Researcher: How does a small helical binder cover a surface where greasy side chains lie among charges and exposed backbone? That is the problem at this site on the bacterial fatty acid metabolism regulator protein.

The target sequence: MDRSYILKAQSPAALAEEYIVRSIWDNKFPAGTDLPAERELADRIGVTRTTLREVLQRLARDGWLHIQHGKPTRVNDVWETAGPNIISTIIKLDKSYLPVIIANVVSLRTRMAESYIPEAVKLNPEECVQYFAQLDSLQDSAEAFAKFDYTLFRQFTFSANKPVYALILNSFKGMYHQVASIFFADPVCRQLTLAFYRELLKACVEKDAEKAANAMAQNRQSSSEIWGKLLQSIPENFGELK

The starting minibinder, 68 residues long: SNIALIRFFARMYRKFRREYRRVERLYEATTDGLRAEELKAALYRLKRRMKMVKLAVRSAEQEELESQ

Predicted starting complex, target first:
């Protein structure tokens, strides 16, 4: 939402950030070129130079800009310089990216987990059993399933001795909950996932990494088919130009 | 299987391609500088959308082949 008459509480820094990011996104500040001088840009936006400098530093940290000593600030190609920290901004800029982003995030999470969950069961099966301690009390709601699922998948990274994978999941936490809530809104999806959790728990109890791998593969196939259907409920004209 | 996903992204791609062609014709016809800049930004956004969705189609097709 960018209508200033209803977003009157937006700070000067937030206004400057939005202006610069949207100008980059619209190719008004093309990648590989220099931003206007700070004085000119501050005047154009209507903020102080101090506020602008703070915003530019934040955008550089996030990968949008490259600040150089004694040289103009350069605009980056974010696909070369940014991490997943900018995904929420991309969605705000253009919601039509949402189906592609969801498909890629689900694929990334699922492919990573197919690697580390069977390994966790191989290395630390007793620890993995404990991750299911609250399964029988899991509330039948999208929110409860999303929280349980995130926690479960994150816990397995440690049992696999892959703590960097946990850091990757941390960077997606908000996105994970939003995407999982879409999936778990359907009670059929919750029932299929309960069956998957029970198969995975059984693999942990039996110390059977191959059974865990098979459960993961079947869950991936089922989830992929379901997402193909769920993504169709997002209007195709979402984010269309007028 | 990824067939439904492939079909969905292919439809998105064709929709964006149609809109790109429509906006391109408007851009070629306009003589108003301000309108031309708006249409140029729209073409840039549409081209980027098409590129991203095309990659999504290819990725889904590759995954489907690997599962066979």
């Amino acid at each position: 939402m960018d209508r200033s008459y209803i977003l009157k509480a937006q700070s000067p820094a937030a206004l400057a950030e939005e202006y610069i990011v949207r100008s980059i996104w619209d190719n008004k500040f093309p990648a590989g070129t220099d931003l206007p001088a700070e004085r000119e840009l501050a005047d154009r936006i209507g903020v102080t130079r101090t506020t602008l400098r703070e915003v530019l530093q934040r955008l550089a940290r996030d990968g949008w800009l490259h600040i150089q000593h004694g040289k103009p600030t350069r605009v980056n190609d974010v696909w070369e310089t940014a991490g997943p920290n900018i995904i929420s901004t991309i969605i705000k800029l253009d919601k039509s990216y949402l189906p592609v982003i969801i498909a890629n995030v689900v694929s990334l999470r699922t492919r990573m987990a197919e690697s580390y969950i069977p390994e966790a069961v191989k290395l630390n099966p007793e620890e993995c059993v404990q991750y299911f301690a609250q399964l029988d009390s899991l509330q039948d709601s999208a929110e409860a399933f999303a929280k349980f699922d995130y926690t479960l998948f994150r816990q397995f990274t440690f049992s696999a001795n892959k703590p960097v994978y946990a850091l990757i999941l941390n960077s997606f936490k908000g996105m994970y909950h939003q995407v999982a809530s879409i999936f778990f809104a359907d009670p059929v999806c919750r029932q299929l996932t309960l069956a998957f959790y029970r198969e995975l728990l059984k693999a942990c109890v039996e110390k059977d990494a191959e059974k865990a791998a098979n459960a993961m593969a079947q869950n991936r196939q089922s989830s992929s088919e379901i997402w193909g259907k769920l993504l169709q409920s997002i209007p195709e004209n979402f984010g269309e130009l007028k | 299987s990824n067939i439904a996903l492939i079909r969905f992204f292919a439809r998105m791609y064709r929709k964006f391609r149609r809109e790109y062609r429509r906006v391109e014709r408007l851009y070629e016809a306009t003589t108003d500088g301000l309108r031309a800049e708006e249409l140029k930004a729209a073409l840039y956004r549409l081209k980027r959308r098409m590129k991203m969705v095309k990659l999504a189609v290819r990725s889904a097709e590759q995954e489907e082949l690997e599962s066979q």

Modeller: The structures here are computed, so every effect on binding is a prediction rather than a measurement. Each trial mutates the best binder so far, the working design, and is compared with it.

Researcher: In the binder's first helix, Phe9 rests against target Pro99, Val100 and Ala103. What does p.Phe9Tyr do?

Modeller: It comes out about level in the prediction, so Phe9 stays. Tyrosine hydrogen-bonds to the Pro99 backbone but leaves Ala103, and contacts shift elsewhere too. Gains and losses may cancel.

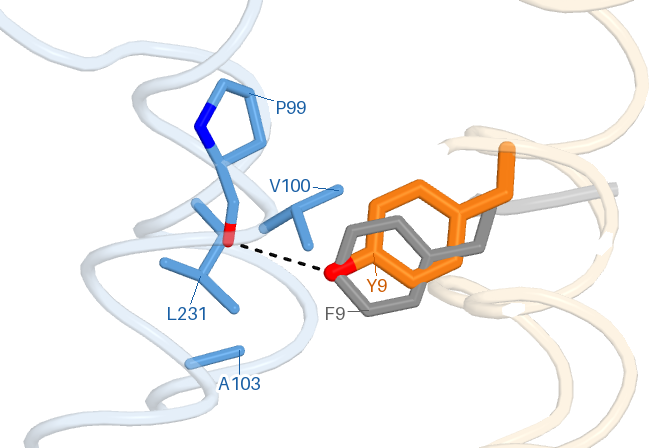
Mutation p.Phe9Tyr, with the old side chain gray, the new one orange, and target Pro99, Val100, Ala103 and Leu231 blue. Only one of the repeated predictions is pictured each time, with dashes for its possible hydrogen bonds; only those that persist from model to model count as bonds in the text.

Researcher: A turn along, binder Met12 also touches target Pro99. And p.Met12Ile?

Modeller: That falls behind in the prediction and is dropped. Isoleucine finds no lasting contact, probably because its shorter, branched side chain lacks methionine's reach.

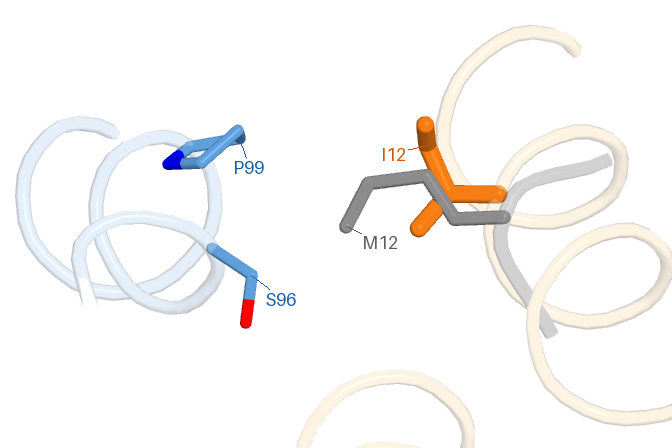
Mutation p.Met12Ile beside target Ser96 and Pro99.

Researcher: Binder Leu5, early in that helix, lies against target Gly228. How does p.Leu5Gln fare?

Modeller: It comes out ahead in the prediction and enters the working design. Glutamine keeps Gly228, touches target Leu231 and hydrogen-bonds to the backbone of target Ser224. That bond, which leucine's side chain cannot make, is the likely benefit.

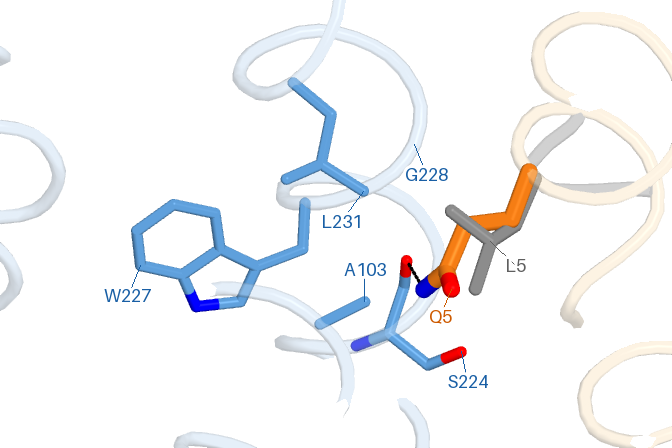
Mutation p.Leu5Gln near target Ser224, Gly228 and Leu231.

Researcher: What about p.Ser1Gln, p.Phe9Ile and p.Arg48Val together? At the binder's tip, Ser1 bonds through its backbone to target Ser224 and Glu225. Phe9 covers target Pro99, Val100, Ala103 and Leu231, while Arg48, in the second helix, touches and hydrogen-bonds to target Trp25 and Tyr97.

Modeller: The prediction puts this far behind, and none is kept. The binder cannot be placed reliably, so there are no new contacts to interpret, and no single mutation can be blamed.

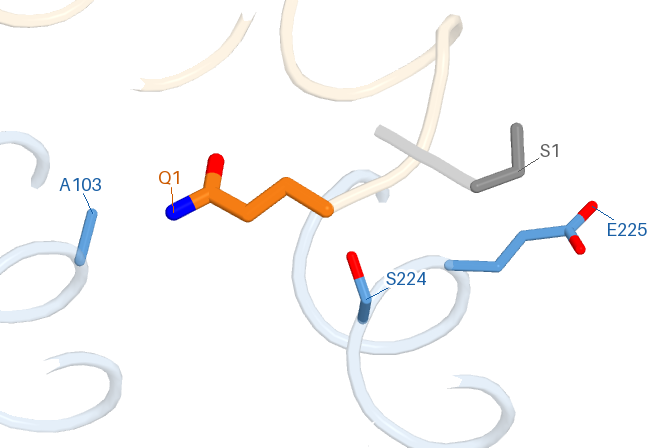
Mutation p.Ser1Gln, with the variant overlaid on the earlier design's pose, near target Ala103, Ser224 and Glu225.

Researcher: Binder Gln5 has its bond to target Ser224 and leans on Gly228 and Leu231. What happens with p.Gln5Phe?

Modeller: It comes out behind, so Gln5 remains. The ring touches all those residues and target Trp227, but loses the hydrogen bond. Links from binder Arg11 to target Gln232 and binder Glu66 to target Arg111 also go. Broader packing apparently cannot repay the polar losses.

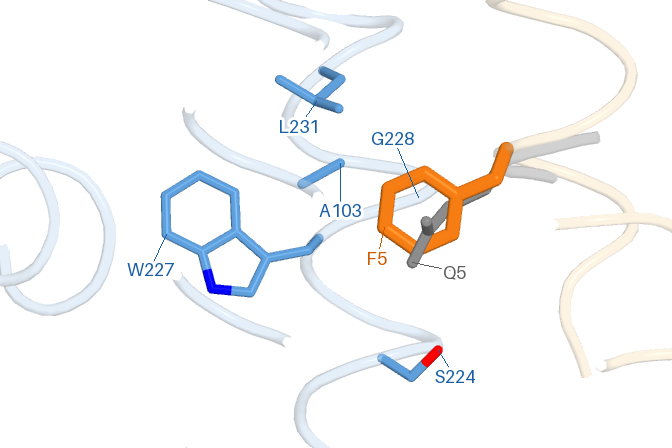
Mutation p.Gln5Phe beside target Ser224, Trp227, Gly228 and Leu231.

Researcher: Binder Asn2, opening the first helix, hydrogen-bonds to target Ser224. What of p.Asn2Tyr?

Modeller: This moves ahead in the prediction and is carried forward. Tyrosine lies against Ser224 and hydrogen-bonds to target Arg220, while binder Glu63 gains salt bridges to target Arg111 and Arg220. The longer reach plausibly helps organize this polar cluster.

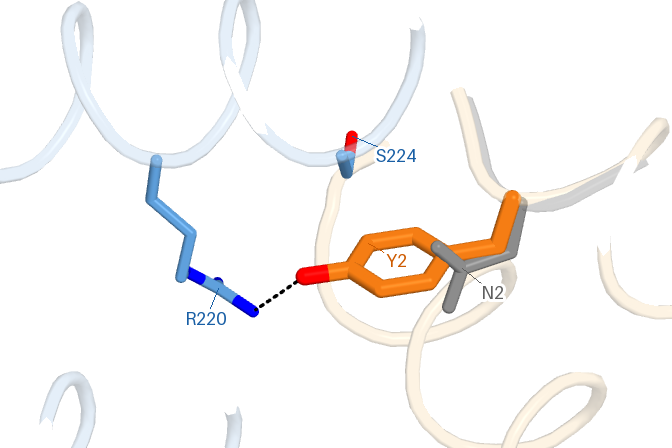
Mutation p.Asn2Tyr with target Arg220 and Ser224.

Researcher: On the second helix, binder Arg49 forms a salt bridge with target Asp94, bonds to Ser96 and touches Tyr97. How does p.Arg49Gln compare?

Modeller: It lands behind, and Arg49 stays. Glutamine hydrogen-bonds to Asp94 and Ser96 and still meets Tyr97, so the missing positive charge is the likely cost.

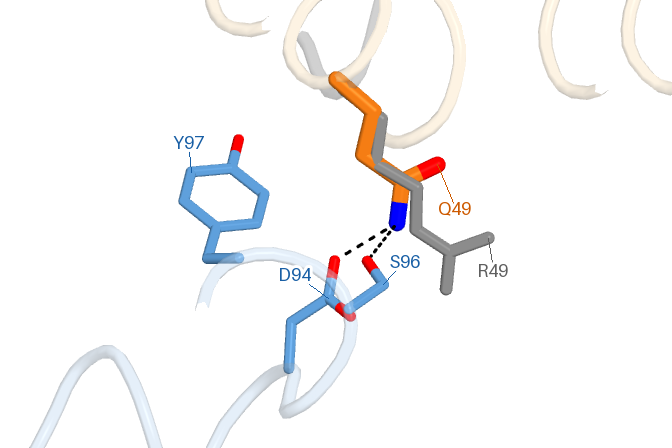
Mutation p.Arg49Gln near target Asp94, Ser96 and Tyr97.

Researcher: Binder Phe8, in the first helix, nestles against target Pro99, Leu231 and Gln232. And p.Phe8Glu?

Modeller: The prediction places it behind, so Phe8 is retained. Glutamate keeps only Gln232. A carboxylate probably makes a poor cover for nonpolar proline and leucine.

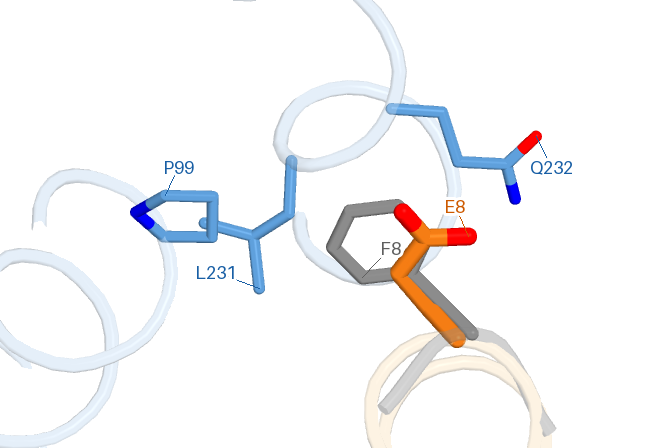
Mutation p.Phe8Glu with target Pro99, Leu231 and Gln232.

Researcher: Binder Met52, in the second helix, touches target Tyr97. What does p.Met52Ile change?

Modeller: It comes out about even, leaving Met52 in place. Isoleucine also touches Tyr97, suggesting that either hydrophobic shape serves.

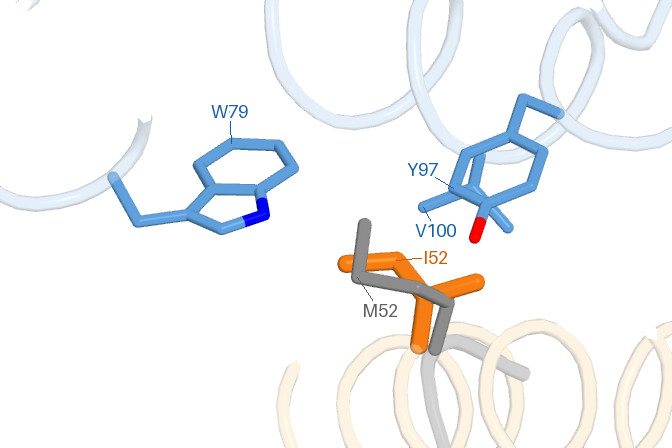
Mutation p.Met52Ile beside target Trp79, Tyr97 and Val100.

Researcher: Back at binder Phe9, against target Pro99, Val100, Ala103 and Leu231, how does p.Phe9Trp do?

Modeller: It finishes behind and is set aside. Tryptophan has the same partners, so local contacts do not explain this. Binder Ser1 loses a bond to target Glu225, and binder Glu63 its bridge to target Arg220, so perhaps the larger ring shifts the binder.

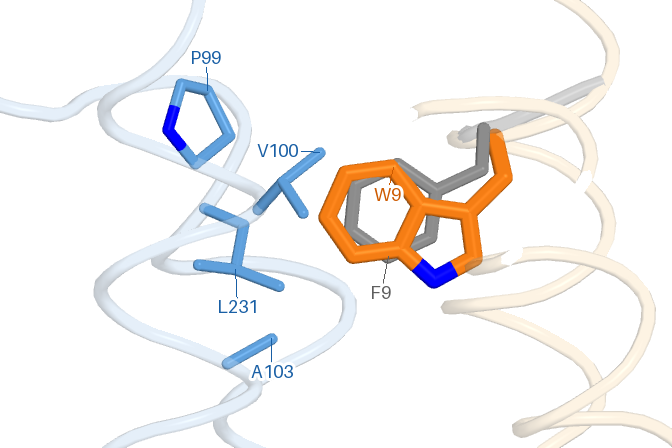
Mutation p.Phe9Trp near target Pro99, Val100, Ala103 and Leu231.

Researcher: Binder Tyr2 bonds to target Arg220 and rests on Ser224. What follows from p.Tyr2Arg?

Modeller: The variant comes out behind, and Tyr2 stays. Arginine still touches Ser224 but brings positive charge near Arg220. Repulsion is the likely trouble, and binder Glu63 loses its salt bridges too.

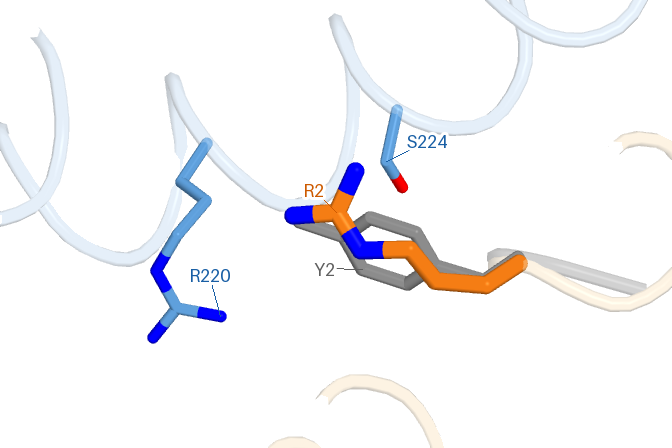
Mutation p.Tyr2Arg with target Arg220 and Ser224.

Researcher: Binder Ala56, on the second helix, sits against target Val100. What about p.Ala56Tyr?

Modeller: That trails in the prediction, so alanine remains. Tyrosine additionally reaches target Ala103 and Asn104, but binder Glu63 loses target Arg220. The bulk may disturb how the helix sits.

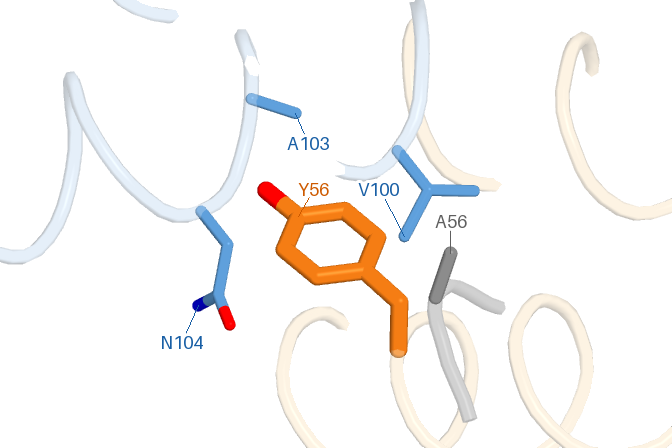
Mutation p.Ala56Tyr beside target Val100, Ala103 and Asn104.

Researcher: Consider p.Phe8Val, p.Ala56Ile and p.Glu66Asp together. Phe8 meets target Pro99, Leu231 and Gln232, Ala56 meets target Val100, and Glu66, late in the second helix, pairs with target Arg111. What results?

Modeller: It comes out far behind in the prediction, and all are discarded. Val8 keeps only Gln232, Ile56 adds target Asn104, and the shorter Asp66 only grazes Arg111. Lost packing, added bulk and the broken salt bridge could each contribute, but this trial cannot separate them.

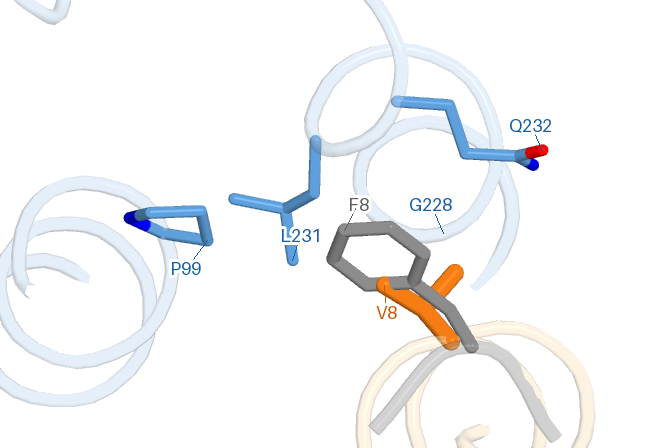
Mutation p.Phe8Val near target Pro99, Gly228, Leu231 and Gln232.

Researcher: How about p.Arg48Asn, p.Val53His and p.Val57Gln, all on the second helix? Arg48 holds target Trp25 and Tyr97, Val53 just brushes target Val100, and Val57 has no regular partner.

Modeller: Together they come out ahead in the prediction and join the working design. His53 hydrogen-bonds to the backbone of target Ser96 and presses against Ser96 and Val100. Asn48 scarcely reaches Tyr97, and Gln57 remains unpartnered. Binder Tyr44 and Arg45 now touch target Trp25, while binder Met12 leaves target Pro99. The histidine's contacts may help, but no mutation can be credited alone.

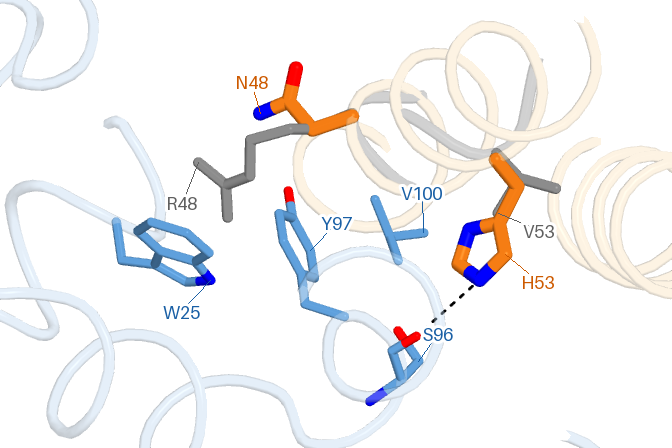
Mutations p.Arg48Asn and p.Val53His with target Trp25, Ser96, Tyr97 and Val100.

Researcher: Binder Leu26, in the first helix, makes no consistent contact with the target. And p.Leu26Met?

Modeller: The prediction is about level, so Leu26 stays. Methionine has no target partner either, which probably explains the indifference.

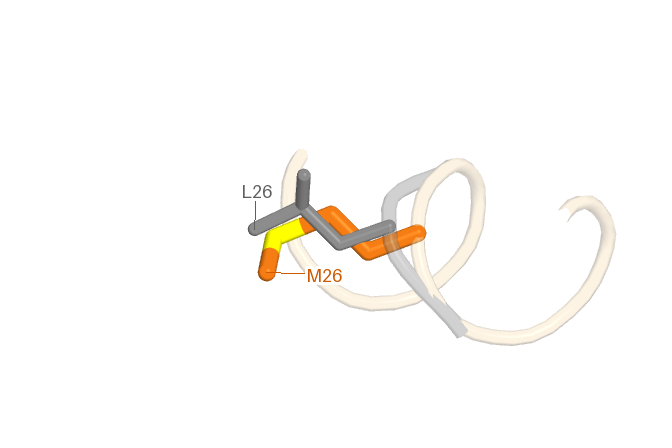
Mutation p.Leu26Met, with no target residue near enough to draw.

Researcher: Which design ranks best overall?

Modeller: The one carrying p.Asn2Tyr, p.Leu5Gln, p.Arg48Asn, p.Val53His and p.Val57Gln. It comes out far ahead of the start in the prediction, with a confidently modelled interface.

Its sequence: SYIAQIRFFARMYRKFRREYRRVERLYEATTDGLRAEELKAALYRLKNRMKMHKLAQRSAEQEELESQ

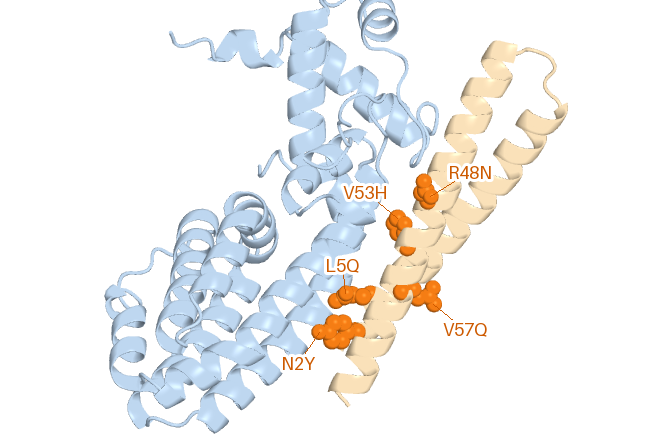
The final complex, with the target pale blue, the binder pale orange and side chains differing from the start as orange spheres.

Researcher: So what does this target want from a binder?

Modeller: The predictions favor a hydrophobic center with well-matched polar partners around it. Binder Phe8 and Phe9 cover the target patch around Pro99 and Leu231, with tyrosine tolerated at 9. Methionine or isoleucine at 52 meets target Tyr97, and a small Ala56 fits against target Val100.

Around that center, they favor binder Gln5 bonding to the backbone of target Ser224, and binder Tyr2 reaching target Arg220. Binder His53, at target Ser96, is supported only together with Asn48 and Gln57. Opposite charges complete the modelled interface: binder Arg45 and Arg49 face target Asp26 and Asp94, while binder Glu63 and Glu66 face target Arg111, with Glu63 also reaching Arg220.

The predictions disfavor positive charge at binder position 2, hydrophobic residues in place of Gln5, glutamate at 8, tryptophan at 9, isoleucine at 12, neutral glutamine at 49 and a bulky ring at 56. Touching more of the target does not by itself improve predicted binding.